# Nanobody design against a Bacillaceae IS200-like transposase domain protein

The target was a transposase IS200-like domain-containing protein from Bacillaceae.

Target sequence: MSWRDDYKNQNYRSRRVLQIVNDHGDEMEIETISIKDHWHVIITICQEKHPFSEYLAEGIDHKSEKAAARKALKKLYQKAYPNQ

Starting nanobody: QVQLQESGGGLVQAGGSLRLSCAASGSVSGIYRSGWYRQAPGKEREFVAAIRDDGYTGYADSVKGRFTISRDNAKNTVYLQMNSLKPEDTAVYYCAVRNRRNRGRPYWGQGTQVTVSS

Here is the predicted structure of the unmutated complex.
């Protein structure tokens, strides 16, 4: 079953979307989904200035929204803002 | 609300070309950014290309020089021209759009399969 099926299925306890500006000045969209047995966090950056790139990463954790978010954010930053 | 329909996927040999289309309907007047993502089995979705309403474009490094995103505003349709296809490009390709009035999250299409055989 793909994330696309889960997205349309609406088989979740709660779903929230938050939009913030991060420490690089980029807008982040943070989608948090609470499902029966886990948290699923999806974070997207859409750069509005050069190079106009987009980045997306996901994190899953069975106990903690915060842990799922940290996993997603860590992967996202590695993609969007590689060290060096 | 915005509804998206992707088309143009299929099976193609390495080195070949495909053109994907994403037709948007519904509340389309506020769309300011459209793009393509892809997801191969067992992998996370990854960014492919985006186009802004002012014509500026962005591409993932893995597709630069091979893929071109464009838009026909009269048809509310975004295109992805994919040239010099590689087996690594095999994935489900998803269209996504962002509307000025709902900046909370993108609207996603259903996806179209692209399979590149060697």
């Amino acid at each position: 079953m793909s994330w696309r099926d889960d997205y349309k299925n609406q088989n979740y306890r709660s779903r929230r979307v938050l939009q913030i500006v991060n420490d690089h000045g980029d807008e982040m969209e943070i989608e948090t989904i609470s499902i029966k047995d886990h948290w699923h966090v999806i974070i997207t950056i859409c750069q509005e200035k050069h190079p106009f790139s987009e980045y997306l990463a996901e994190g899953i954790d069975h106990k903690s929204e915060k842990a799922a978010a940290r996993k997603a954010l860590k992967k996202l930053y590695q993609k969007a803002y590689p060290n060096q | 609300q915005v509804q998206l329909q992707e088309s143009g996927g299929g099976l193609v040999q390495a080195g070949g070309s495909l053109r994907l289309s994403c037709a948007a309907s519904g509340s389309v007047s506020g769309i300011y950014r459209s793009g393509w993502y892809r997801q191969a089995p067992g992998k996370e979705r990854e960014f492919v290309a985006a186009i802004r309403d002012d014509g500026y474009t962005g591409y993932a490094d893995s597709v630069k020089g091979r893929f071109t995103i464009s838009r026909d505003n009269a048809k509310n349709t975004v295109y992805l021209q994919m040239n010099s296809l590689k087996p690594e490009d095999t994935a489900v390709y998803y269209c996504a759009v962002r509307n000025r009035r709902n900046r909370g999250r993108p609207y996603w299409g259903q996806g179209t399969q692209v399979t590149v055989s060697s």

Every structure and outcome here was computed, with no affinity measurements behind them.

## Mutant 1

Under Y32L/R52E/T57L/G58Q, the predicted interface became weaker, and no reliable pose emerged. In the parent, the binder's CDR2 residue Arg52 (numbered sequentially along the chain) packed against target Phe52 and held target Glu48 by a salt bridge and a backbone hydrogen bond. Glutamate there would face a like charge, a plausible cause, although the three peripheral changes may have contributed.

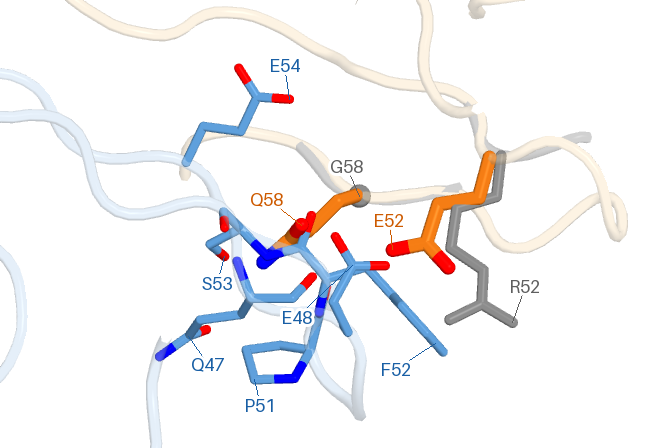
R52E and G58Q laid onto the parent's pose near target Glu48 and Phe52, with old side chains gray, new ones orange and target residues blue. Each close-up shows one of several predicted models, with close polar atoms joined by dashes; the text counts only contacts that most of the models share.

## Mutant 2

Owing to Y32F/Y56L/G58S/R98S, the modelled complex weakened, leaving its pose uncertain. In CDR3, Arg98 had paired with target Glu29 and lain against Cys46, and serine has neither the charge nor the reach for that. The binder's Tyr56 had also rested on target Phe52, so blame could not be assigned to one change.

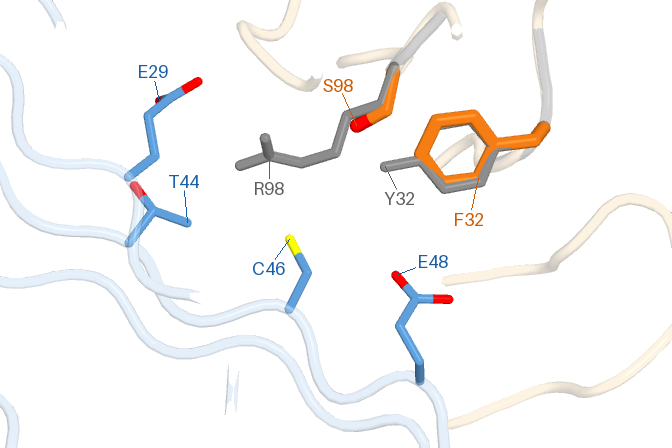
R98S and Y32F laid onto the parent's pose, with target Glu29, Cys46 and Glu48.

## Mutant 3

The binder was altered by R52L/G104S/R105E, and its predicted grip loosened, with no dependable pose. Leucine could not keep Arg52's salt bridge to target Glu48. Glu105 might have relieved repulsion from target Arg15, but would have put an acid beside target Glu29.

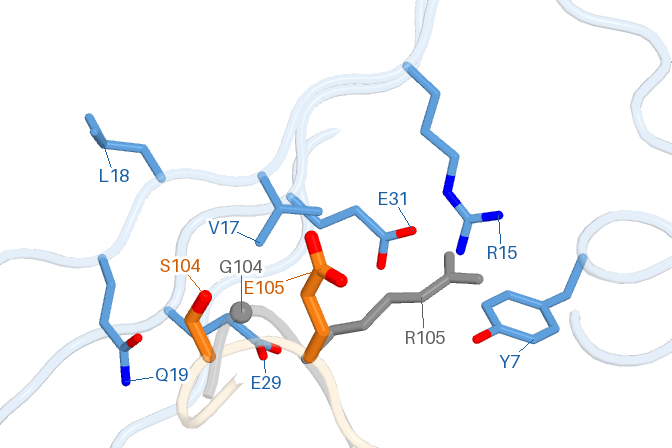
R105E and G104S laid onto the parent's pose, with target Arg15, Gln19 and Glu29.

## Mutant 4

For predicted binding, T57V was harmful. Thr57 in CDR2 had only grazed target Phe52, yet swapping its hydroxyl for a methyl left the pose unresolved. The contacts did not explain this.

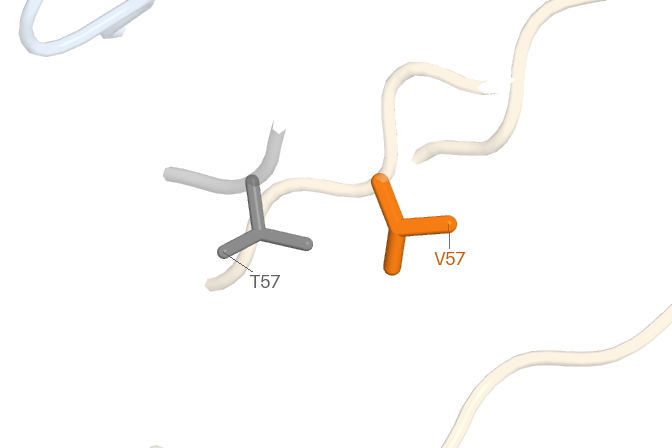
T57V, with no target residue close enough to be drawn.

## Mutant 5

In terms of computed binding, R52Y/Y56F/T57Y/R105I was a step backward from the parent and gave no convincing pose. The mutant shed two positive charges that had sat near target Glu48 and Glu29, and hydrophobic bulk was presumably a poor substitute.

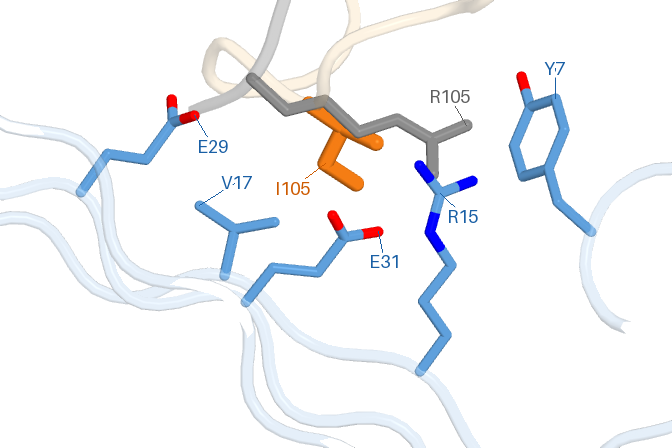
R105I with target Arg15, Val17, Glu29 and Glu31.

## Mutant 6

Under G58S, the modelled interface became weaker and its arrangement uncertain. The binder's Gly58 lay at the edge of target Phe52. Even a small side chain may have crowded that spot or disturbed a backbone conformation that suits glycine.

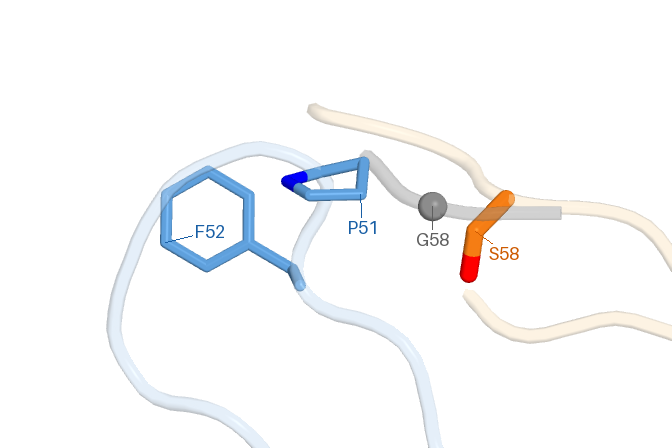
G58S beside target Pro51 and Phe52.

## Mutant 7

Owing to R33Y, the predicted complex weakened, and no trustworthy pose remained. Arg33 in CDR1 had bridged target Glu48 and Glu54, hydrogen-bonded to the Gln47 backbone and packed against Cys46. A neutral ring probably could not replace a guanidinium group serving so many partners.

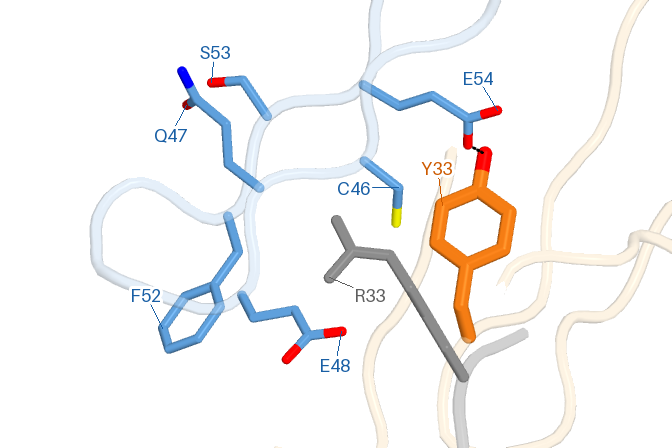
R33Y with target Cys46, Gln47, Glu48 and Glu54.

## Mutant 8

P106L altered CDR3 and greatly tightened the binder's predicted grip. Pro106 had brushed target Tyr7 and Glu29, and leucine made similarly faint contact with Glu29 and Thr44. The binder's Arg98, however, gained a hydrogen bond to target Thr44, suggesting that removing proline's backbone constraint let the loop settle better. This mutant became the parent.

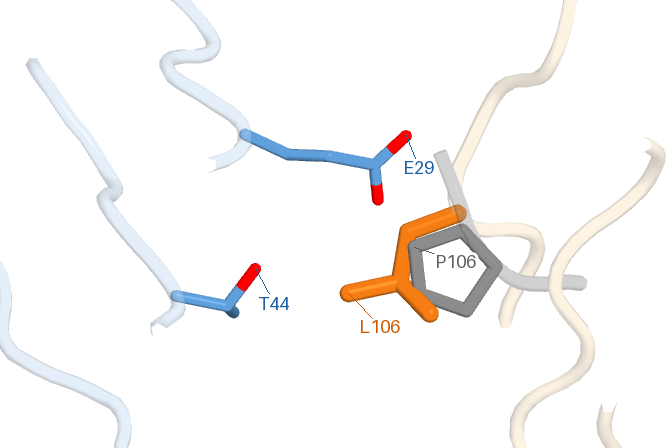
P106L near target Glu29 and Thr44.

## Mutant 9

For predicted binding, R33F/T57W/R105M was very harmful. Trp57 gained packing and backbone hydrogen bonds along target His50 to Phe52, and Met105 lay against target Arg15 and Val17. Phe33 still packed against target Phe52 and Glu54, but Arg33's salt bridges and hydrogen bonds were gone, a loss that likely outweighed the gains.

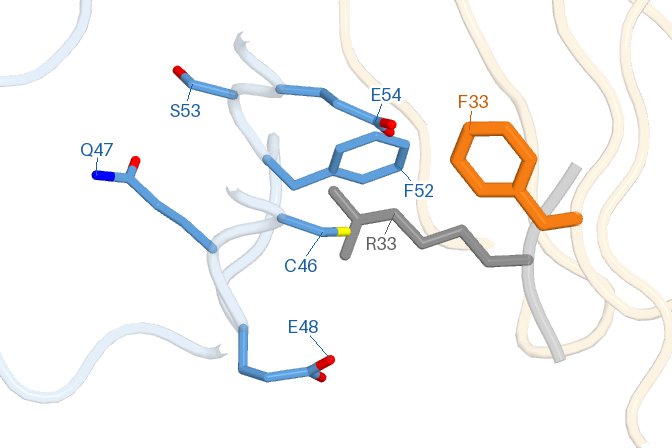
R33F with target Glu48, Phe52 and Glu54.

## Mutant 10

In terms of modelled binding, Y56D was neither a gain nor a loss, and the parent stayed. Aspartate kept tyrosine's contact with target Phe52 and added packing and a hydrogen bond to His50. Elsewhere, the binder's Arg105 gained a backbone hydrogen bond to target Glu29, while Arg33 lost its bond to the target Ser53 backbone, perhaps evening the balance.

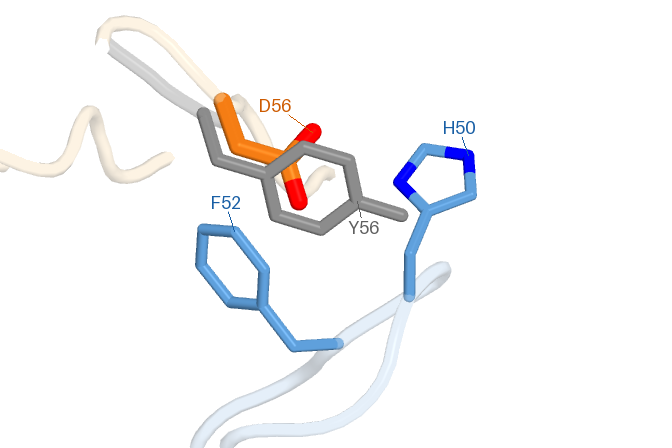
Y56D beside target His50 and Phe52.

## Mutant 11

Under R52L, the predicted interface became far weaker, with no credible pose. This isolated the binder's Arg52. Leucine could in principle still pack against target Phe52, so the missing salt bridge to Glu48 was the likelier cause.

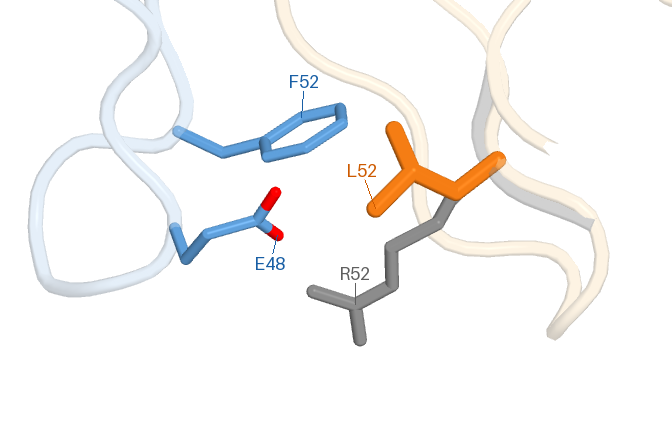
R52L laid onto the parent's pose, with target Glu48 and Phe52.

## Mutant 12

Owing to R33F/N102T/L106D, the computed complex weakened sharply and lost any well-defined pose. The binder's Asn102 had made no lasting contact. The stronger suspects were Phe33, which removed the bridges to target Glu48 and Glu54, and Asp106, which brought negative charge near target Glu29.

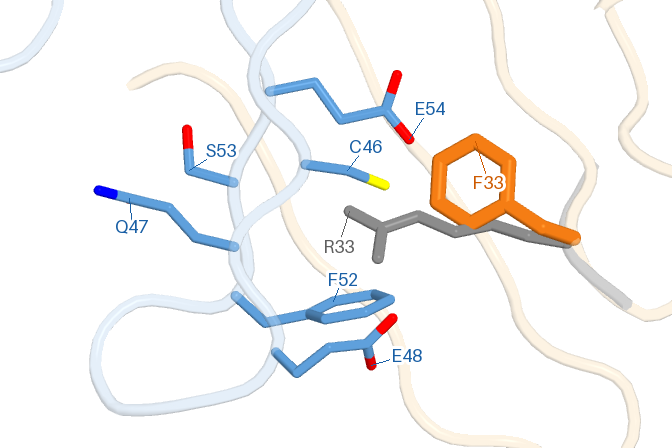
R33F laid onto the parent's pose, with target Gln47, Glu48 and Glu54.

## Mutant 13

The binder was altered by Y56D/T57V/Y59R/G104A, and its predicted grip tightened. Asp56 again hydrogen-bonded to target His50, and Ala104 added packing against target Gln19. Val57 and Arg59, like their predecessors, only skimmed target Phe52, while the binder's Arg33 lost some contacts but kept its salt bridges. Alone, Y56D had been neutral and T57V harmful in the starting design, so no single change could be credited. All four were carried forward.

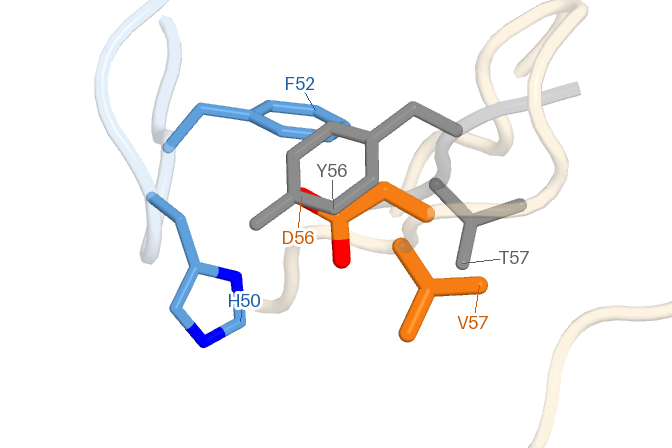
Y56D and T57V with target His50 and Phe52.

## Mutant 14

For predicted binding, R33K/G58R/R105N was highly detrimental, and the pose shifted. Lys33 kept the bridge to target Glu54 but not Arg33's links to Glu48 and Gln47, suggesting that charge alone was insufficient. Arg58 reached the target backbone at Gln47 and Phe52, but Asn105 gave up the salt bridge Arg105 had formed with target Glu31.

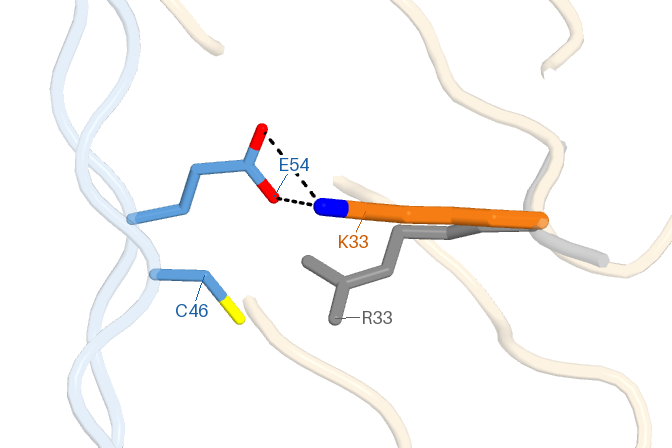
R33K near target Cys46 and Glu54, with the parent laid onto the new pose.

## Mutant 15

In terms of computed binding, G58P was a large step backward. Proline packed more closely against target Phe52 than glycine had, but the binder's Arg33 rearranged and lost its bridge to target Glu48, and framework Phe47 left target Ser53. Bulk at position 58 seemed to unsettle its neighbours.

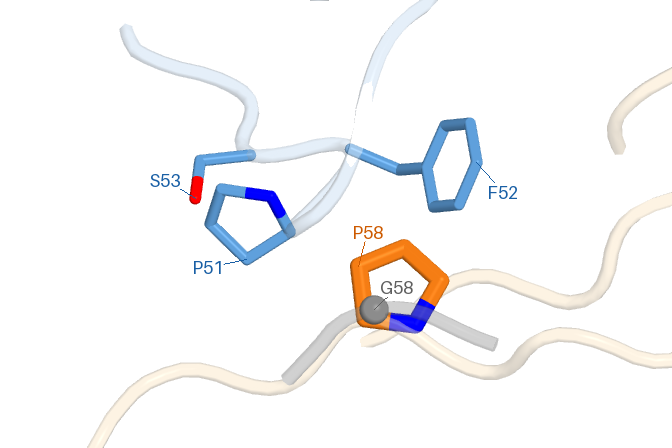
G58P beside target Pro51, Phe52 and Ser53.

## Mutant 16

Under D53T/N99L/A104L, the predicted interface became stronger. Leu104 extended alanine's packing from target Gln19 to Glu27. Binder positions 53 and 99 made no persistent contact before or after, but removing Asp53's charge may have helped near an acidic surface. The contributions were not separated, and all three changes were kept.

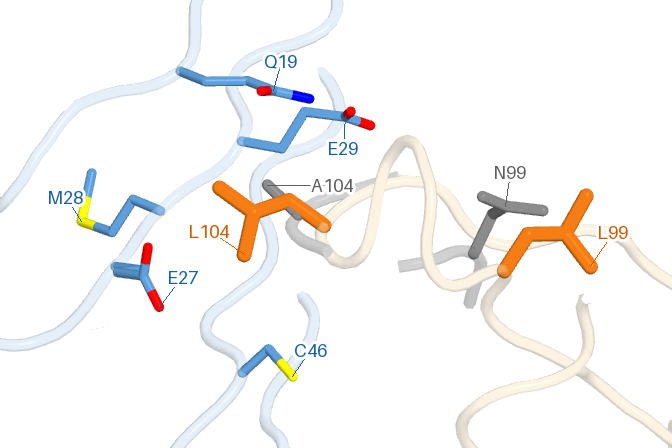
A104L and N99L with target Gln19, Glu27, Glu29 and Cys46.

## What the predictions favor

Mutant 16 was the best design overall, with a confidently modelled interface and predicted binding far better than at the start. It carried D53T/Y56D/T57V/Y59R/N99L/A104L-equivalent leucine at position 104/P106L, the last leucine but one having replaced the starting Gly104 by way of alanine.

Final nanobody: QVQLQESGGGLVQAGGSLRLSCAASGSVSGIYRSGWYRQAPGKEREFVAAIRTDGDVGRADSVKGRFTISRDNAKNTVYLQMNSLKPEDTAVYYCAVRLRRNRLRLYWGQGTQVTVSS

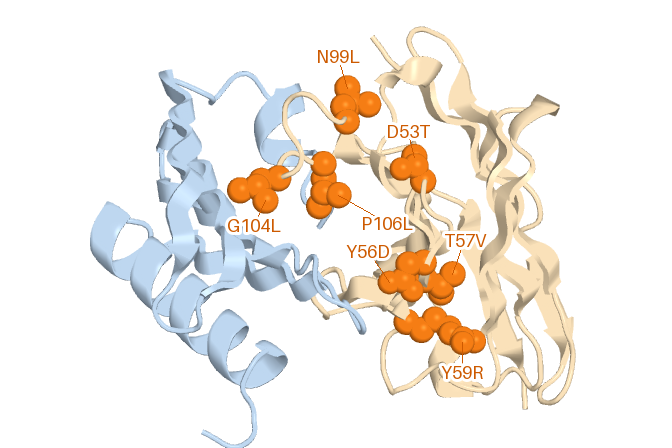
The final complex, with the target pale blue, the binder pale orange and side chains that differ from the start as orange spheres.

Above all, the predictions favored arginines facing the target's glutamates. Binder Arg33, engaging Glu48 and Glu54, and Arg52, engaging Glu48, each suffered when replaced alone. In the final CDR3, Arg98 paired with target Glu54, Arg103 with Glu27 and Glu48, and Arg105 with Glu29 and Glu31, although none was tested singly.

The nanobody framework, never varied, supplied another part of the interface. Its Arg45, Tyr94 and Trp108 packed against target Trp3, Tyr37 hydrogen-bonded to target Glu54, and Glu44 bridged target Lys75 and Lys79.

Within the binder's loops, the models preferred leucine to proline at 106 and glycine to everything tried at 58. They accepted aspartate at 56 beside target His50 and, on less direct evidence, favored a hydrophobic side chain at 104 against target Gln19. What they argued against was crowding position 58, or trading the salt bridges of Arg33 and Arg52 for hydrophobic contact.